# A nanobody on the helical face of a MerR family regulator

The surface this nanobody covers is mostly helical, with hydrophobic side chains set among polar and charged ones. It belongs to a MerR family transcriptional regulator from Aneurinibacillus aneurinilyticus. Every structure and binding outcome here is a computed prediction, and none comes from an assay.

Target sequence: MHTYTAKQITDILQSEGQNINLRTVRYCTQIGILPPLELVGNKRVYTDHHLYYIRAVLTLAKTGESLASIQEKLQSLSLEAIKKISEQMPLYHSERVLENQTHKISED

Starting nanobody: QVQLQESGGGLVQPGGSLRLSCAASGDILRKSIKGWYRQSPGKQRELVATISSSGNTNHVYSVKGRFTISRENAKNAWYLQMNSLKPEDTGVYYCHAQATLSRESWGQGTQVTVSS

Modelled complex:
């Protein structure tokens, strides 16, 4: 299992074409929509499981669903169900480049 | 559309207590995640505490055991009880509501000063 900083998580998601910033990643952590961070040495780190959760949040958010509703939904789901939702996140590729070029970047 | 107004700030001695209140007007806050942020002089605004629509709370480590967030859905209001205040808690406190991942509302801020 890979471990990440919040900045690395943000960079990965941005490289996948997501309109997300470091503030939003940290906010999701702080409100508890993600699993608890893991302790490695004396540092709290993100894992691949946290990536699955954030990707699932981003997927569900595209429907305009409230963050409170997303949080409730994720709390009732298994990791495998969350992984399945995370796989529905739009991937960076040619047929999606035009959409990204016309969308506003979220503020930070 | 949604307007948030803080009250309850002021000057207090170290070890004292204050209770902040956030009153919301406008059409949608029941399904939002409510919170309190603070900003000390020369620092960035930081999260202090959140409360979910289901009542689950989260507090940053520096305030755990001293601050308690609560909500009163019937009044469309939420609160921050601040006990055992320290000079480090001095700053402008903002109430906050996050409706969707991208939609949020902020209050104007209320000054809290902890000084002898």
């Amino acid at each position: 299992m890979h471990t990440y900083t919040a900045k690395q998580i943000t960079d990965i998601l941005q490289s996948e074409g997501q309109n997300i910033n470091l503030r939003t990643v940290r906010y999701c952590t702080q409100i508890g929509i993600l699993p608890p961070l893991e302790l490695v040495g004396n540092k709290r780190v993100y894992t691949d499981h946290h990536l699955y959760y954030i990707r699932a949040v981003l997927t569900l958010a595209k429907t305009g669903e409230s963050l409170a509703s997303i949080q409730e939904k994720l709390q009732s789901l298994s990791l495998e169900a969350i992984k399945k939702i995370s796989e529905q996140m739009p991937l960076y590729h040619s047929e999606r480049v035009l959409e990204n070029q016309t969308h506003k970047i979220s503020e930070d | 559309q949604v307007q948030l107004q803080e009250s309850g700030g002021g000057l207090v001695q170290p070890g004292g207590s204050l209770r902040l209140s956030c009153a919301a007007s406008g059409d949608i806050l029941r399904k939002s995640i409510k919170g309190w942020y603070r900003q000390s002089p020369g620092k960035q605004r930081e999260l202090v505490a959140t409360i979910s629509s289901s009542g689950n709370t989260n507090h940053v480590y520096s305030v755990k055991g001293r601050f308690t967030i609560s909500r009163e859905n019937a009044k469309n209001a939420w609160y921050l009880q601040m006990n055992s205040l320290k000079p480090e808690d001095t700053g402008v406190y903002y109430c906050h509501a996050q409706a969707t991942l991208s939609r949020e509302s902020w209050g104007q801020g209320t000054q809290v000063t902890v000084s002898s």

Numbering runs sequentially along each chain, without an antibody scheme. Each step makes swaps in the current lead, the best binder design so far, and is judged against it.

## CDR2 and the contacts around target Tyr27

Step 1 is Ser53Gly + His96Tyr. Ser53 in CDR2 grazes target Ala68 and Glu72, while His96 in CDR3 rests against target Tyr27. Under this variant, the predicted interaction is strongly disfavoured. No reliable bound arrangement emerges. The larger ring may crowd Tyr27, or glycine may loosen CDR2.

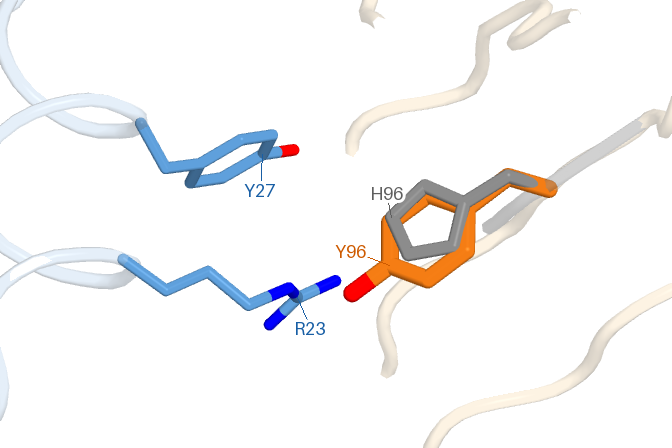
His96Tyr is overlaid on the earlier pose near target Arg23 and Tyr27, with the old side chain gray, the new one orange and target residues blue. Only one of the repeated predictions is pictured each time, with dashes for its possible hydrogen bonds; the text counts only contacts that most of the models share.

Step 2 is Asn56Arg + Asn58Thr, both in CDR2. Asn56 brushes target Gln75, and Asn58 hydrogen-bonds to the backbone of target Gln30. Should these swaps be made, recognition is predicted to improve, so both enter the lead. Arg56 hydrogen-bonds to Gln75, and Thr58 lies against target Ile31. Arginine's reach and threonine's methyl group could each contribute.

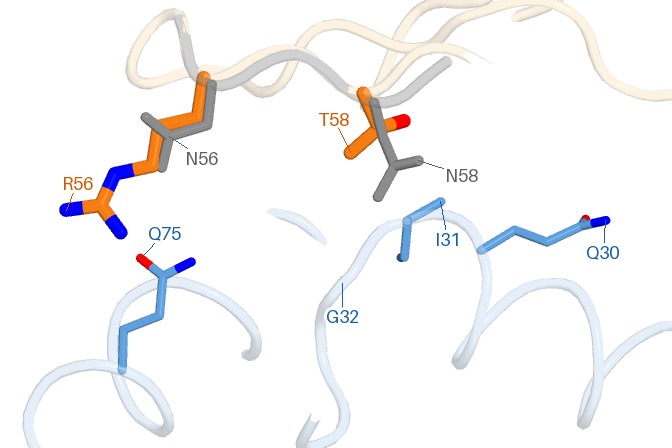
Asn56Arg + Asn58Thr is shown with target Gln30, Ile31, Gly32 and Gln75.

Step 3 is Ser32Ile + His96Met. Ser32 in CDR1 skims target Ala68, and His96 meets target Tyr27. This binder should, by prediction, bind far less avidly than the current lead. Its placement becomes uncertain. Methionine may be a poor substitute for a flat, polar ring, though Ile32 could also be responsible.

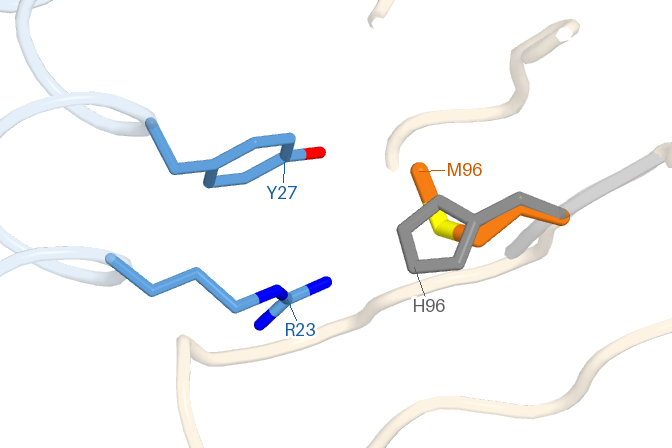
His96Met is overlaid on the earlier pose near target Arg23 and Tyr27.

Step 4 is Ser54Gly + Arg56Ile. Ser54 in CDR2 lightly touches target Glu72, and Arg56 bonds to target Gln75. Relative to the current lead, the pair makes a poorer predicted binder. Both contacts are now glancing. Isoleucine's side chain cannot hydrogen-bond, a plausible cost, but glycine's flexibility may matter too.

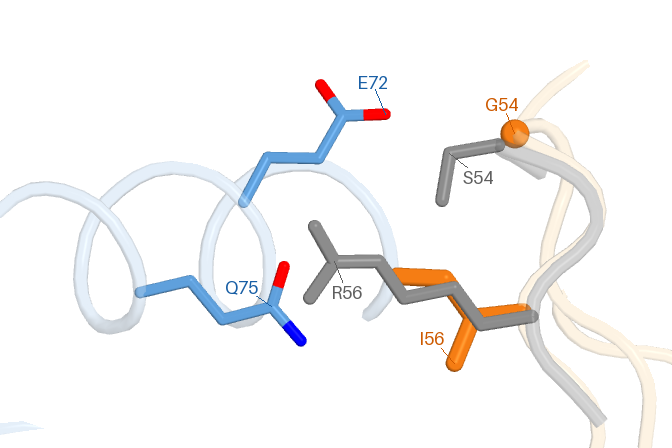
Ser54Gly + Arg56Ile is shown with target Glu72 and Gln75.

## The hydrophobic surface around target Leu67

Step 5 is Leu101Ile. Leu101 in CDR3 nestles against target Thr24, Val57 and Ala61. Once the swap is made, the modelled interaction is about the same, and the lead keeps leucine. Ile101 retains only Thr24 as a clear partner, suggesting some latitude in the shape of this hydrophobic side chain.

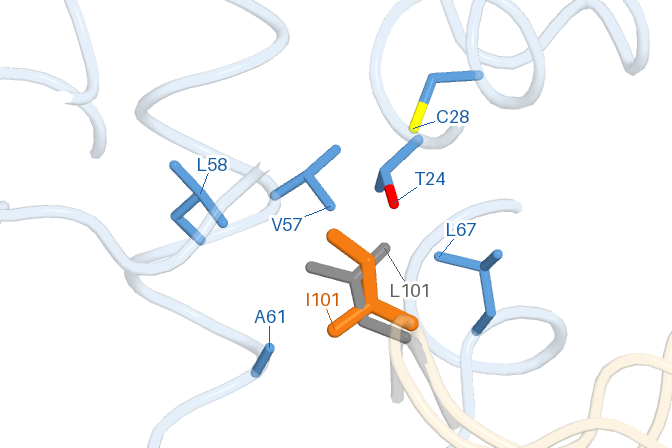
Leu101Ile is shown with target Thr24, Cys28, Val57, Leu58, Ala61 and Leu67.

Step 6 is Ile33Gly. Ile33 in CDR1 sits against target Leu67 and Ala68. The variant is a worse predicted binder than the current lead. Gly33 merely brushes target Tyr27, and hydrogen bonds vanish between binder Ser53 and target Glu72, and between the backbones of binder Ala99 and target Leu67. Binder Leu47, Arg56 and Thr58 gain contacts with target Tyr27, Ile31 and Gln30, respectively. Removing the side chain apparently lets the interface shift.

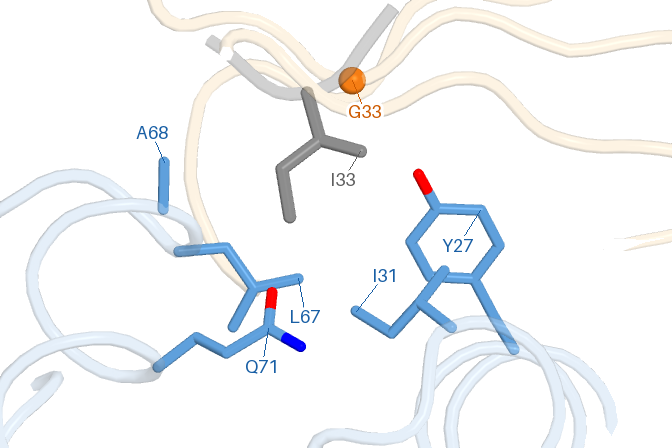
Ile33Gly is shown with target Tyr27, Ile31, Leu67, Ala68 and Gln71.

Step 7 is Lys31Phe + Ala99Pro. Binder Lys31 in CDR1 grazes target Ser66 and Ala68, while Ala99 in CDR3 makes the backbone bond to target Leu67. Under this variant, predicted binding is heavily disfavoured. No dependable complex is found. Proline lacks a backbone NH and restricts loop shape, so it may break that bond, although Phe31 is untested alone.

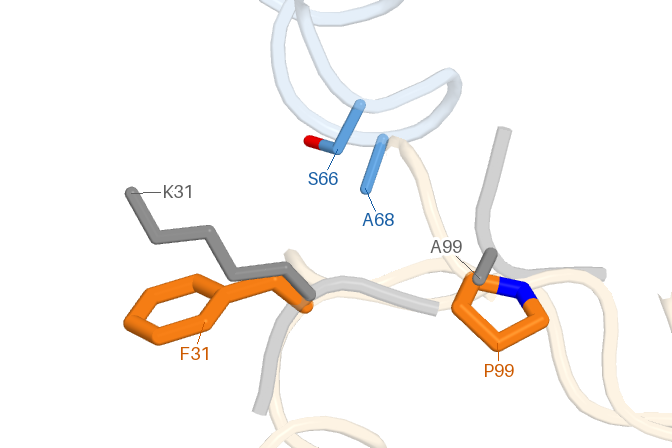
Lys31Phe + Ala99Pro is overlaid on the earlier pose near target Ser66 and Ala68.

Step 8 is Thr58Asn + Ala99Pro. Thr58 contacts target Ile31, and Ala99 bonds to target Leu67. Should both be swapped, recognition is expected to deteriorate sharply. The binder has no settled position. Because the starting design docks with Asn58, proline is the likelier cause.

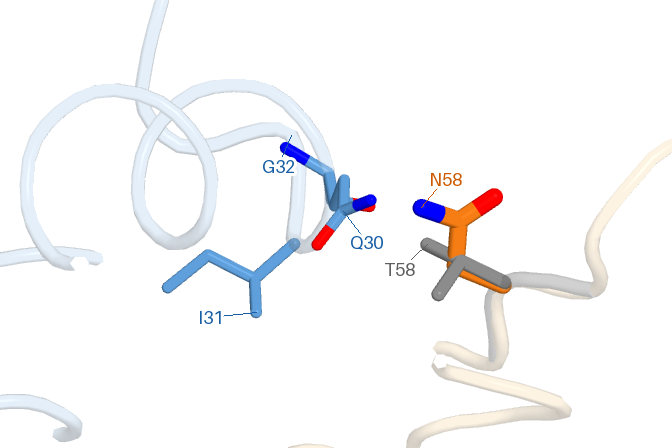
Thr58Asn is overlaid on the earlier pose near target Gln30, Ile31 and Gly32.

Step 9 is Ile33Leu, again at the side chain against target Leu67 and Ala68. The binder with leucine is predicted to bind much less avidly than the current lead. Its docking is unresolved. Leucine matches isoleucine in size but branches farther from the backbone. Together with the glycine result, this suggests that the site needs both bulk and a particular shape.

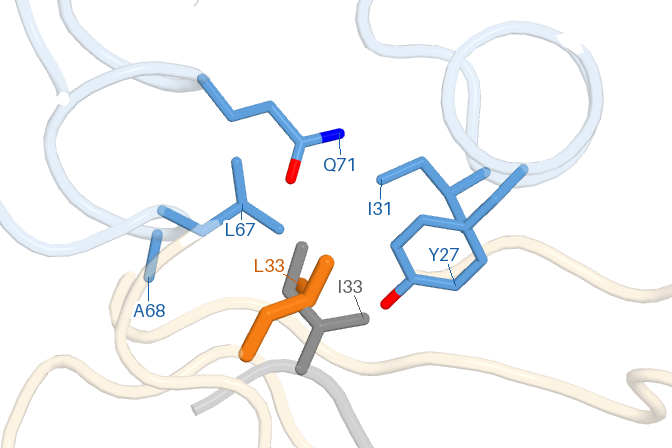
Ile33Leu is shown with target Tyr27, Ile31, Leu67, Ala68 and Gln71.

## CDR3 and its neighbours in CDR1 and CDR2

Step 10 is His96Val + Gln98Phe. Both original CDR3 residues lean on target Tyr27. Relative to the current lead, the pair makes a far poorer predicted binder. No trustworthy arrangement remains. The tyrosine may prefer partly polar neighbours, or the new shapes may fit badly.

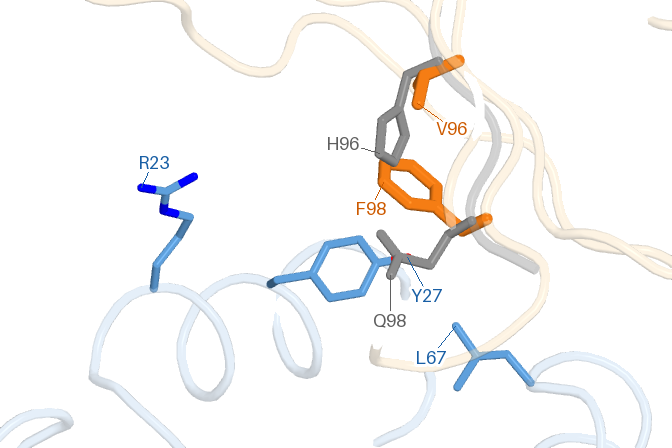
His96Val + Gln98Phe is shown with target Arg23, Tyr27 and Leu67.

Step 11 is Ser32His, at the CDR1 serine that skims target Ala68. Once it is made, the predicted interaction is strengthened, and His32 joins Arg56 and Thr58 in the lead. The histidine makes no lasting contact with the target, so contacts do not explain the gain.

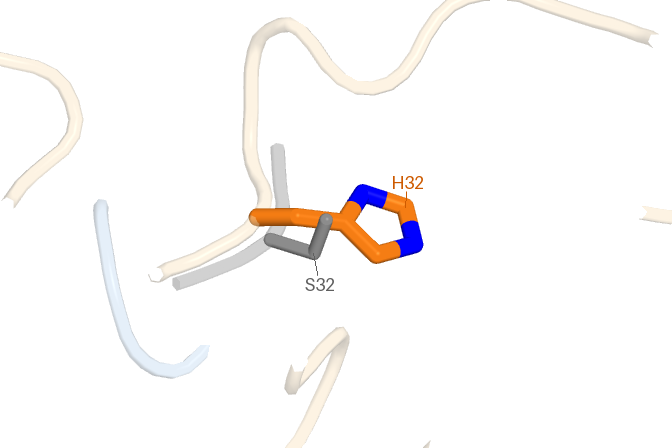
Ser32His is shown with no target residue close enough to draw.

Step 12 is Ser54Arg + Gln98Phe. Ser54 brushes target Glu72 and Gln75, and Gln98 rests on target Tyr27. This variant is a much worse predicted binder than the current lead. It cannot be placed reliably. Phe98 also appears in step 10, which casts suspicion on its bulky ring without isolating it.

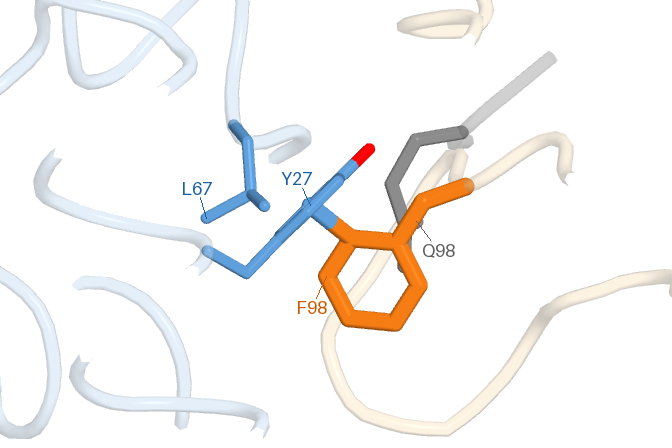
Gln98Phe is shown with target Tyr27 and Leu67.

Step 13 is Leu101Lys. In this lead, Leu101 touches target Thr24, Val57, Ala61 and Leu67. Under the lysine variant, the modelled interaction is strongly disfavoured. No clear binding mode survives. Since isoleucine is tolerated, the likely problem is burying a charge among largely nonpolar side chains.

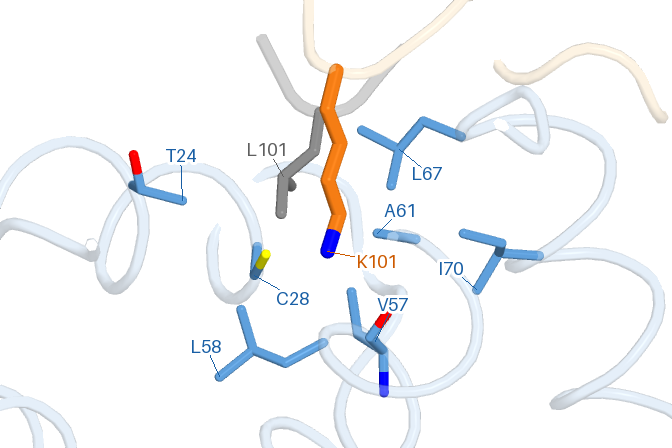
Leu101Lys is overlaid on the earlier pose near target Thr24, Val57, Ala61 and Leu67.

Step 14 is Thr100Lys + Glu104Asp, both in CDR3. Thr100 skirts target Gly64 through Leu67, and Glu104 forms a salt bridge with target Arg23. Should these swaps be made, predicted recognition deteriorates greatly. The complex is left undefined. Aspartate may be too short for the bridge, or lysine may crowd the target's loop.

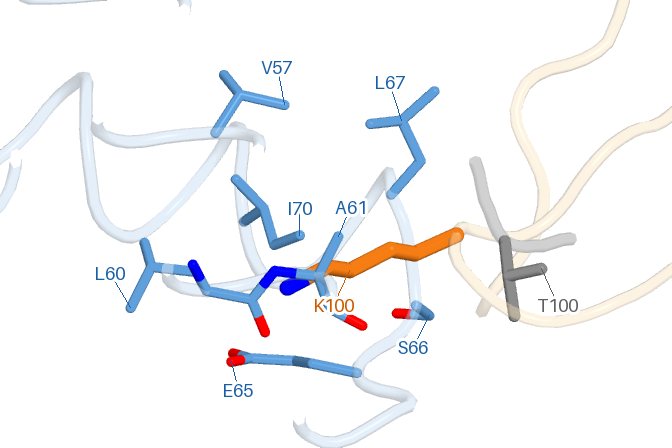
Thr100Lys is overlaid on the earlier pose near target Ala61, Glu65, Ser66 and Leu67.

## The surface from target Gln30 to Glu72

Step 15 is Ile33Leu + Ser52Asn. Ile33 here contacts target Ile31, Leu67 and Ala68, while Ser52 in CDR2 grazes target Gln71. This binder is expected to bind far less avidly than the current lead. No credible placement appears. Leu33 alone does the same in step 9, so little can be learned about Asn52.

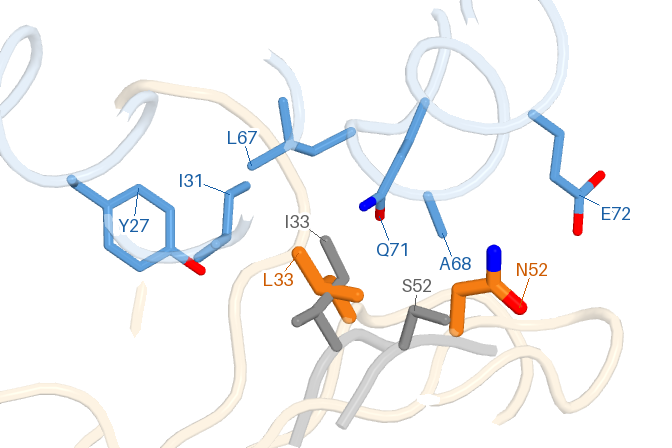
Ile33Leu + Ser52Asn is shown with target Ile31, Leu67, Ala68, Gln71 and Glu72.

Step 16 is Thr58Phe. In this lead, Thr58 hydrogen-bonds to the backbone of target Gln30. Relative to the current lead, the swap makes a much poorer predicted binder. Its docking is unclear. Threonine and asparagine are both small and polar, whereas phenylalanine's ring cannot make that bond and is probably too large.

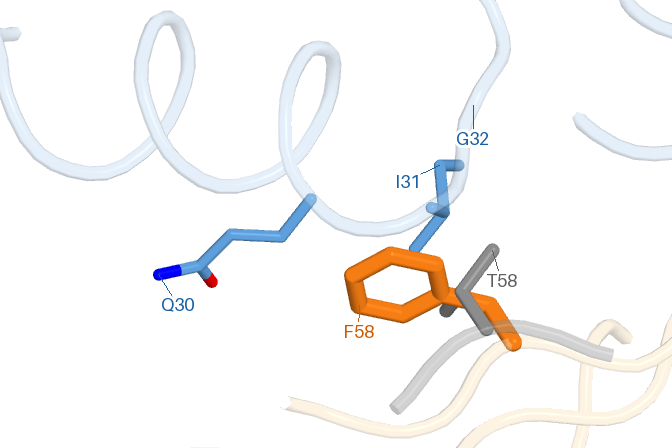
Thr58Phe is shown with target Gln30, Ile31 and Gly32.

Step 17 is Ser53Pro + Leu101Ile. Ser53 hydrogen-bonds to target Glu72, and Leu101 contacts target Thr24, Val57, Ala61 and Leu67. Once both swaps are made, the predicted interaction is strengthened, and both are kept. Pro53 settles against target Ala68, Ile101 retains Thr24, and binder Ile33 loses target Ile31. Ile101 was neutral in an earlier lead, so proline may be helping by adding nonpolar contact and stiffening CDR2, though it is untested alone.

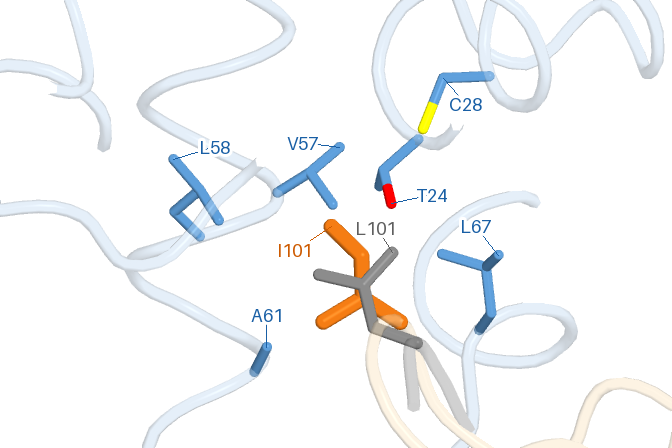
Leu101Ile is shown with target Thr24, Cys28, Val57, Leu58, Ala61 and Leu67.

## The whole interface

The best design carries Ser32His + Ser53Pro + Asn56Arg + Asn58Thr + Leu101Ile. It is predicted to bind far better than the start, with a confidently modelled interface.

Final nanobody: QVQLQESGGGLVQPGGSLRLSCAASGDILRKHIKGWYRQSPGKQRELVATISPSGRTTHVYSVKGRFTISRENAKNAWYLQMNSLKPEDTGVYYCHAQATISRESWGQGTQVTVSS

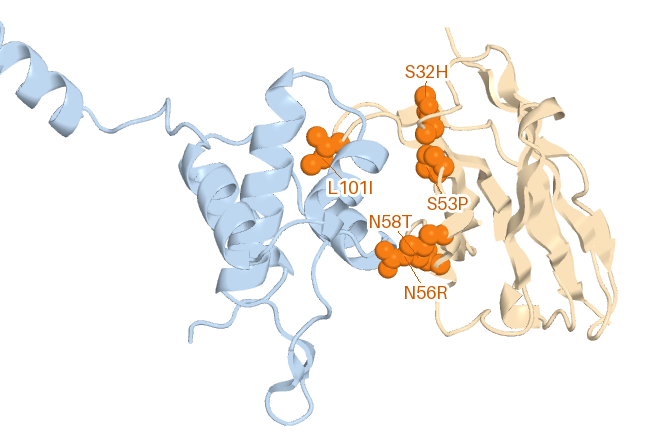
The final complex has the target in pale blue and the binder in pale orange, with side chains that differ from the start as orange spheres.

Against target Leu67 and Ala68, the predictions favor isoleucine at binder position 33, with Pro53 also meeting Ala68 and Ala99 bonding to the Leu67 backbone. They favor leucine or isoleucine at 101 beside target Thr24, and a small polar residue at 58 near target Ile31. Binder His96 and Gln98 are best kept against target Tyr27, and Glu104 against target Arg23, although these were only changed in pairs. In the framework, binder Tyr37 hydrogen-bonds to target Arg23 and Leu47 rests on target Gln30. His32 and Arg56 belong to the favored design, though neither is among its main contacts.

The predictions argue most directly against glycine or leucine at binder position 33, phenylalanine at 58 and lysine at 101. Proline at 99 and phenylalanine at 98 also look worth avoiding, on the evidence of paired swaps.